Substitutions in a nanobody against a YCII-related domain protein

The starting design is a 121-residue nanobody (VHH) set against a YCII-related domain-containing protein from Actinomycetota, of which this sequence may be one domain. All structures and binding outcomes here are computed, and none has been tested experimentally.

Target sequence: MNGALIVTWGSNVPGREAKGLEVFGKALAHFDELAKKGRIHGHKEYLTLTGNADQLAGVMVIEGPVEELVKIQTEEATRTLLIEGASIAKNFTATIASGGDEQTLTQEIGLFTKTQQNLGYM

Starting binder sequence: QVQLVESGGGLVQAGGSLRLSCAASGFDSKHGIMAWYRQAPGKEREWVAAILSRFGLIRYADSVKGRFTISRDNAKNTVYLQMNSLKPEDTAVYYCNVMIVSASDDSAHYWGQGTQVTVSA

Residues are numbered sequentially along each chain, without an antibody numbering scheme. The binder lies along a helical stretch of the target, from Glu17 to Glu33. Its CDR1 residue Ile33 rests against target Leu21 and Glu22, and framework Trp47 covers target Glu17 and Ala18. In CDR2, Leu52, Phe55 and Leu57 share a hydrophobic patch formed by target Leu21, Phe24, Gly25 and Leu28. Binder Arg54 lies across Leu28 and forms a salt bridge with target Asp32, while binder Arg59 meets Glu17 and Leu21. CDR3 places Met99, Val101 and Ala103 along target Glu22, Gly25, Lys26 and Glu33.

1. Within the binder, F55V and D105E increase predicted affinity for the target. Binder Phe55 rests on target Leu28, whereas the smaller Val55 makes no lasting contact, so the ring appears dispensable. Glu105 gives up the faint contact of Asp105 with target Lys26, and binder Ala103 gains one with target His30. These shifts do not clearly explain the gain. Both substitutions are carried forward.

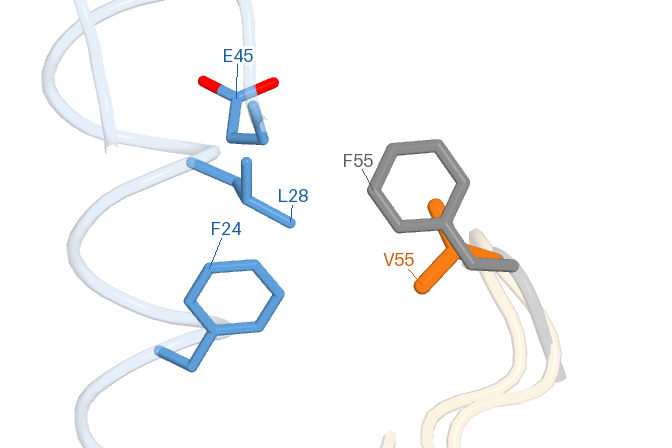
F55V near target Phe24, Leu28 and Glu45, with the old side chain in gray, the new one in orange and target residues in blue. Here and below, any dashes link polar atoms that lie close in one sampled model; a bond that most other predictions lack is treated as absent in the text.

2. Carrying R54P, V101E and S102Q, the binder is predicted to bind much less readily than the best design so far. The complex cannot be modelled reliably, so the new contacts are unknown. Proline cannot reproduce the salt bridge from binder Arg54 to target Asp32, and Glu101 puts a charge where valine fits against target Gly25 and Lys26. Either could matter more than the change at Ser102, which only grazes Lys26. The design is dropped.

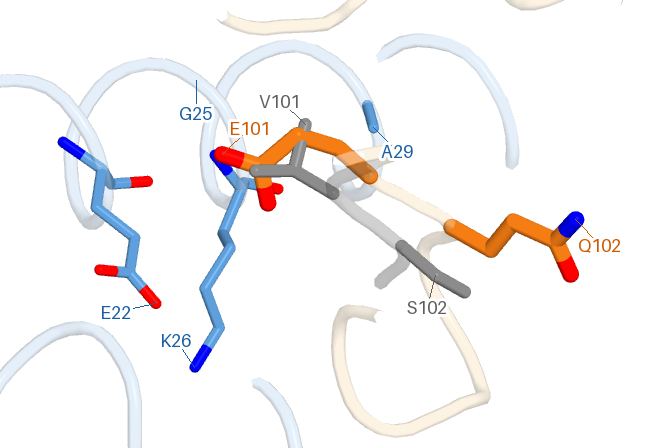
V101E and S102Q with target Glu22, Gly25, Lys26 and Ala29.

3. For predicted binding, I33Q with R59L is very harmful. Again the binder finds no dependable placement. In the best design so far, binder Ile33 covers target Leu21 and Glu22, while Arg59 lies along target Glu17 and Leu21 and hydrogen-bonds to Asn12. Glutamine brings a polar amide to a hydrophobic contact, and leucine cannot supply that hydrogen bond. Neither is kept.

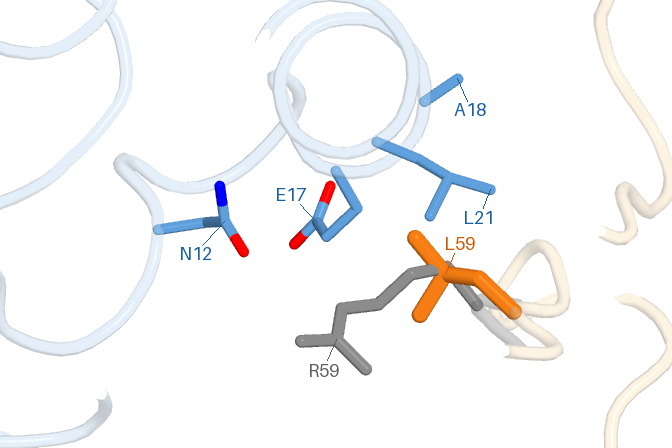
R59L with target Asn12, Glu17, Ala18 and Leu21.

4. With R54K and L57S, the binder is predicted to be far looser than the best design so far. Binder Lys54 keeps the salt bridge to target Asp32 but loses arginine's contact with Leu28. Ser57 only brushes target Leu21 and Phe24, both of which leucine covers. New contacts from binder Leu52 to Leu21 and Val55 to Leu28 do not compensate. The salt bridge alone seems insufficient when hydrophobic coverage shrinks, and the pair is discarded.

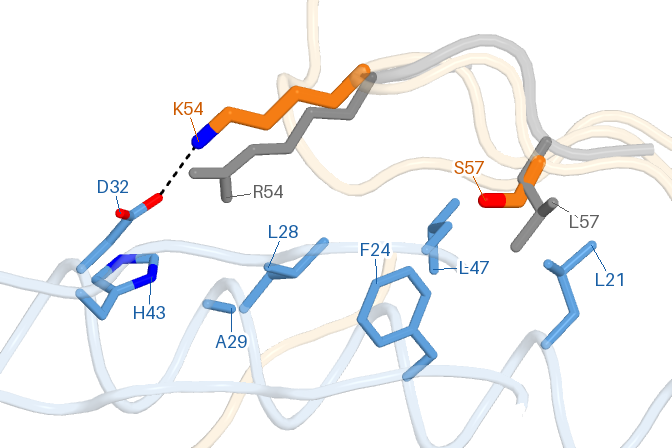
R54K and L57S with target Leu21, Phe24, Leu28 and Asp32.

5. The binder receives I33G and R59Q, and the computed outcome is a decline in binding. Gly33 has no side chain to reach target Leu21 and Glu22. Gln59 still lies against target Glu17 and Leu21 but lacks the hydrogen bond to Asn12. Those losses probably outweigh the contacts gained by binder His31, Leu52 and Ser107 with target Ala29, Leu21 and Glu22, respectively. The best design so far stands.

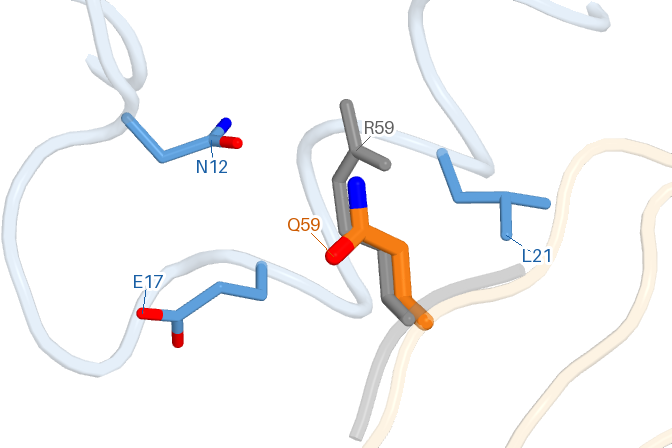
R59Q with target Asn12, Glu17 and Leu21.

6. Modelling I33V, M99I, S102L and S104D suggests better binding. Binder Val33 retains the contact with target Leu21, and Ile99 retains the one with Glu22. Leu102 grazes target Ala29, and Asp104 hydrogen-bonds to target His30, which serine does not engage and Ala103 now leaves. Binder Leu52 and Val101 gain contacts with Leu21 and Glu22, respectively, and binder Asp62 no longer sits near the like-charged target Glu17. Compact branched side chains and the added hydrogen bond may both help, but the credit cannot be divided. All four substitutions are kept.

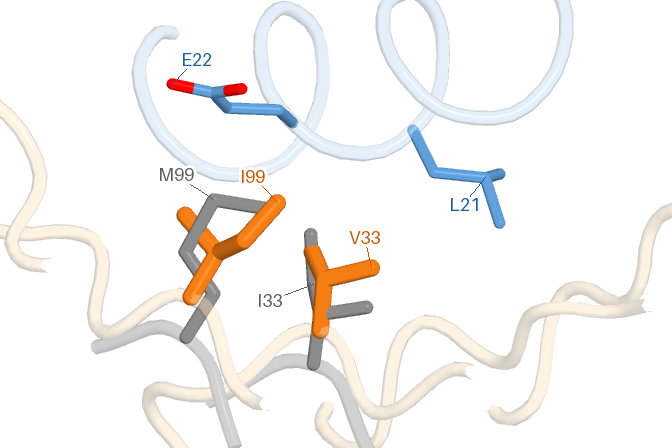
I33V and M99I with target Leu21 and Glu22.

7. Together, R54K and V101P decrease the binder's predicted affinity. This time binder Lys54 holds neither target Asp32 nor Leu28, and binder Lys30 pairs with Asp32 instead. Pro101 stays against target Gly25 and Lys26 but loses Glu22. Binder His31 gains contacts with Gly25 and Leu28, while Leu52 loses Leu21 and Gly25 and Ala103 loses Ala29. The rearranged interface appears to be a poorer fit, and it is not retained.

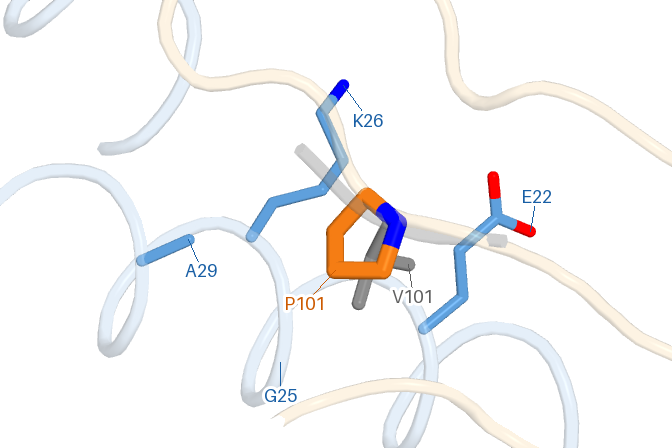
V101P with target Glu22, Gly25, Lys26 and Ala29.

8. With D106P, S107N and H109E, the binder is expected to bind more readily. Binder Ser107 hydrogen-bonds to target Glu22, whereas Asn107, whose amide can both donate and accept, bonds to Glu22 and Lys26. Pro106 lightly touches Lys26, and Glu109 loses histidine's marginal contact with Glu22. Binder Leu102 and Glu105 also gain backbone hydrogen bonds with Lys26, perhaps because proline shapes the loop. This network plausibly outweighs the costs: binder Val101 loses Glu22, and Asp104 loses His30 and approaches the like-charged target Glu33. These substitutions join the best design so far.

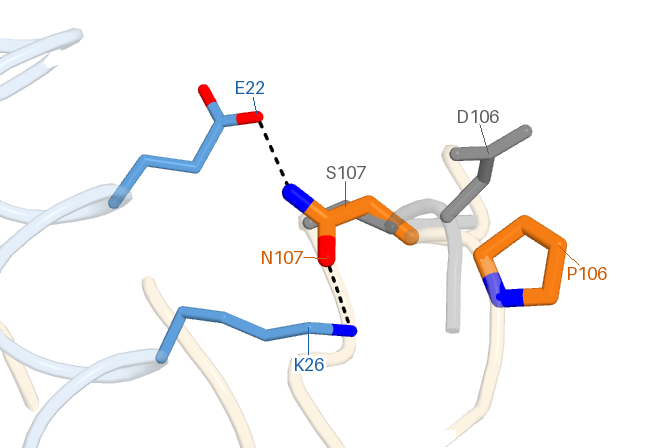
S107N and D106P with target Glu22 and Lys26.

9. For predicted binding, V55L with D104A is essentially inconsequential. Binder Leu55 reaches target Phe24 and Leu28, which valine does not. Ala104, only skimming target Lys26, removes both the salt bridge from Asp104 to target Lys37 and its unfavorable closeness to Glu33. The effects may cancel, or each may be small. Val55 and Asp104 stay.

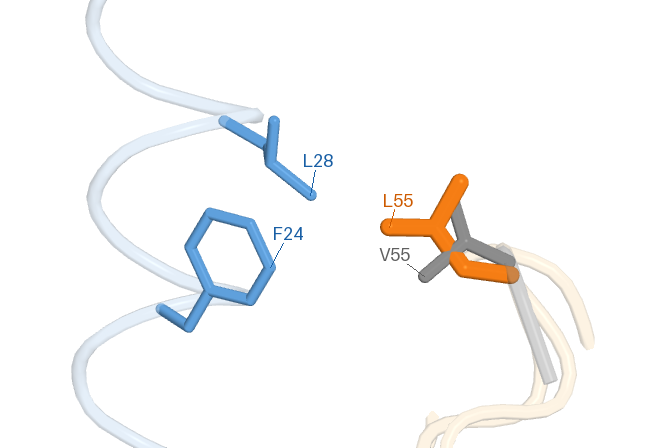
V55L with target Phe24 and Leu28.

10. A design with R54I, I99N, L102F and D104K is predicted to be much looser than the best design so far. Binder Ile54 loses target Leu28 and Asp32, and Lys104 loses the salt bridge to target Lys37. Asn99 adds a hydrogen bond to target Glu22, and Phe102 rests on Ala29, but the backbone bonds from binder positions 102 and 105 to Lys26 disappear. So do the Asn107 bond to Glu22 and the Ala103 contact with Glu33. New contacts from binder Ala50 and Val101 seem too little to offset this, and none of the substitutions is kept.

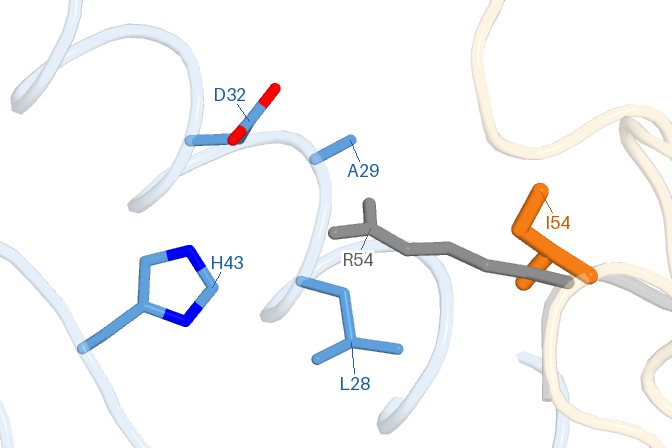
R54I with target Leu28, Ala29, Asp32 and His43.

11. The next substitutions are I51V and R54L, and the computed outcome is a steep decline in binding. Binder position 51 only grazes target Leu21 with either side chain. Leu54 preserves the contact with target Leu28 but cannot pair with Asp32. Binder Asp104 moves away from target Glu33, yet the design still suffers, so the lost salt bridge is the likeliest cause. The pair is dropped.

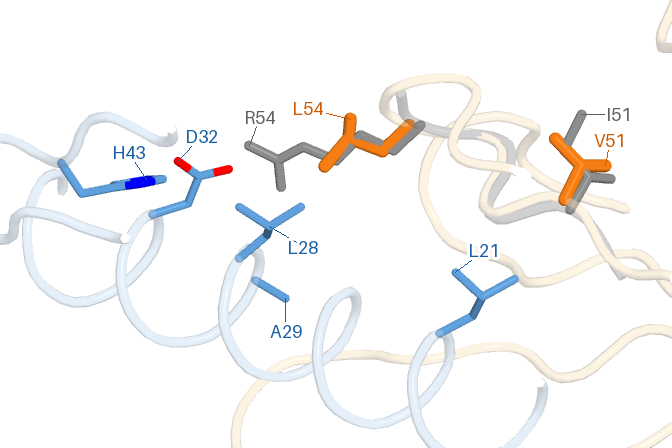
R54L and I51V with target Leu21, Leu28 and Asp32.

12. Modelling L52G and R54T suggests much poorer binding. No trustworthy arrangement of the complex emerges. Glycine removes the binder side chain that spans target Leu21, Phe24 and Gly25, and threonine has neither the length nor the charge to pair with target Asp32. CDR2 probably loses too much of its hold, and the best design so far is unchanged.

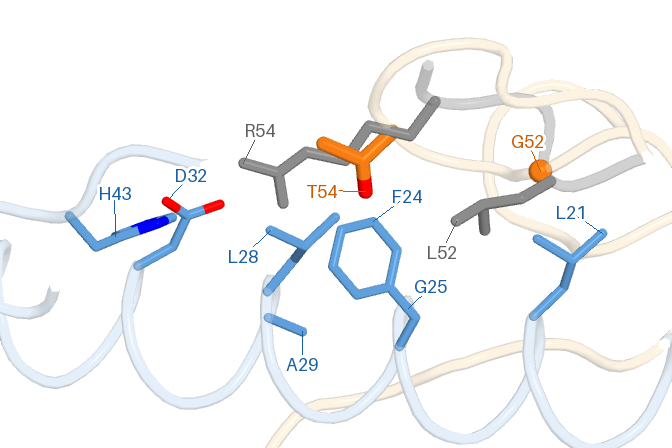
R54T and L52G with target Leu21, Phe24, Gly25, Leu28 and Asp32.

13. Within the binder, A50R and I99R sharply decrease predicted affinity. Both arginines form salt bridges with target Glu22. Arg50 also presses against target Ala18 and Leu21, which alanine hardly reaches, and hydrogen-bonds to the Ala18 backbone. However, Arg99 lies near the positive target Lys19, binder Trp47 loses Glu17, and binder Leu52 loses Leu21. Crowding and the cost of burying charge may exceed the value of the new pairs. Neither is carried forward.

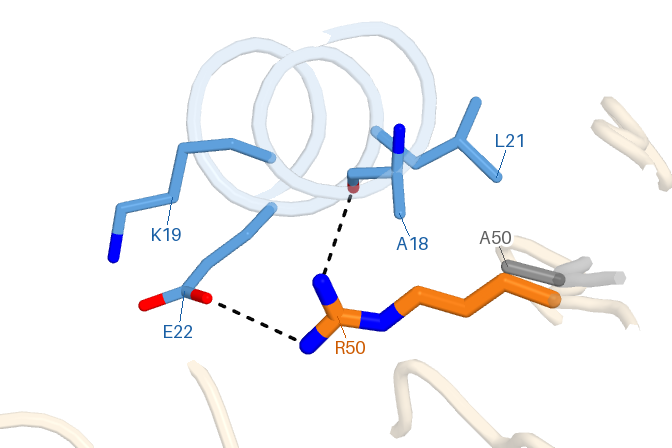
A50R with target Ala18, Lys19, Leu21 and Glu22.

14. Carrying V33I, R54S, I58T and A108E, the binder is expected to bind far less readily. Binder Ile33 touches target Leu21 and Glu22, as Val33 now does, although Leu52 loses Leu21. Thr58 only brushes Leu21, and Glu108 makes no stable contact. The clearest loss is at Ser54, which scarcely reaches target Leu28 and has no salt bridge to Asp32. That is the probable main cause, and the design is set aside.

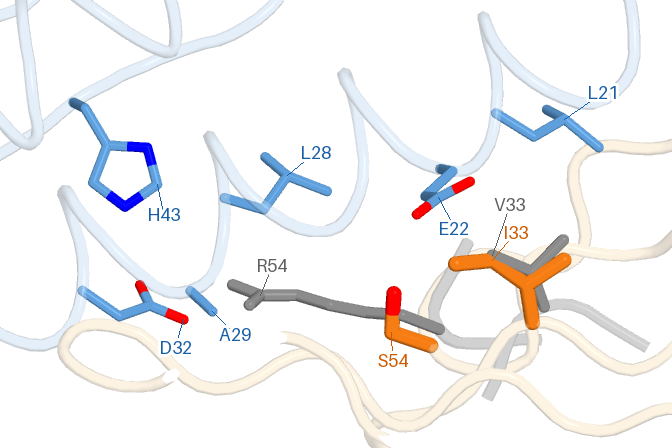
V33I and R54S with target Leu21, Glu22, Leu28 and Asp32.

15. For predicted binding, L52F with L102R is strongly harmful. Binder Phe52 keeps leucine's contacts with target Leu21, Phe24 and Gly25 and adds Leu28. Arg102, however, loses the backbone hydrogen bond to target Lys26, and binder Asn107 loses its bonds to Glu22 and Lys26. The bulky ring may shift the binder, or the positive arginine may unsettle CDR3 beside Lys26. Neither is kept.

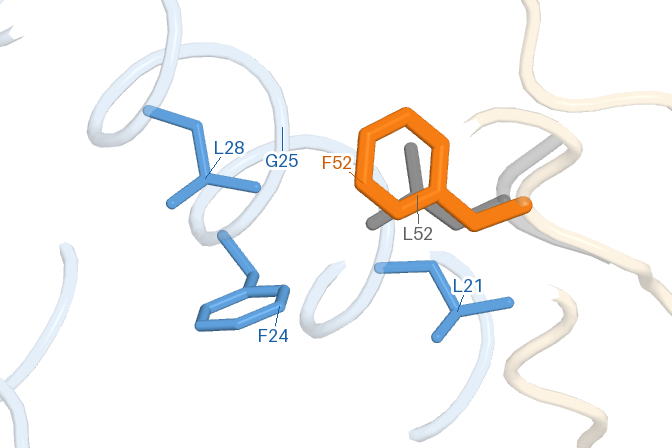
L52F with target Leu21, Phe24, Gly25 and Leu28.

The best design overall is design 8, carrying I33V, F55V, M99I, S102L, S104D, D105E, D106P, S107N and H109E. It is predicted to bind far better than the starting design, and its interface is modelled with confidence.

Final binder sequence: QVQLVESGGGLVQAGGSLRLSCAASGFDSKHGVMAWYRQAPGKEREWVAAILSRVGLIRYADSVKGRFTISRDNAKNTVYLQMNSLKPEDTAVYYCNVIIVLADEPNAEYWGQGTQVTVSA

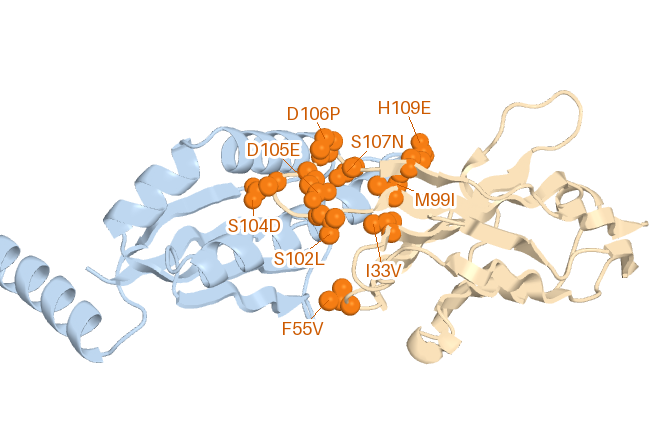
The final complex, with the target in pale blue, the binder in pale orange and side chains that differ from the start as orange spheres.

The predictions favor moderately sized hydrophobic side chains along the target's helical face, with polar contacts around them. Binder Val33 or Ile33, Leu52 and Leu57 cover the patch around target Leu21 and Phe24. Ile99 and Val101 follow Glu22, Gly25 and Lys26, and Trp47 stays over Glu17 and Ala18. Binder position 54 favors arginine, which both covers target Leu28 and pairs with Asp32. Every design replacing it fares worse, though each also carries other substitutions. Binder Arg59 adds a hydrogen bond to target Asn12. In CDR3, the favored loop uses Asn107 and the backbone at 102 and 105 to hydrogen-bond with target Lys26, with Asn107 also holding Glu22. Binder positions 55 and 104 appear more tolerant.

The same predictions argue against glycine or polar residues at binder positions 33, 52 and 57, arginines crowded together at 50 and 99, and changes that break the CDR3 hydrogen bonds. Extra contacts or salt bridges bring no predicted benefit here when existing ones are displaced.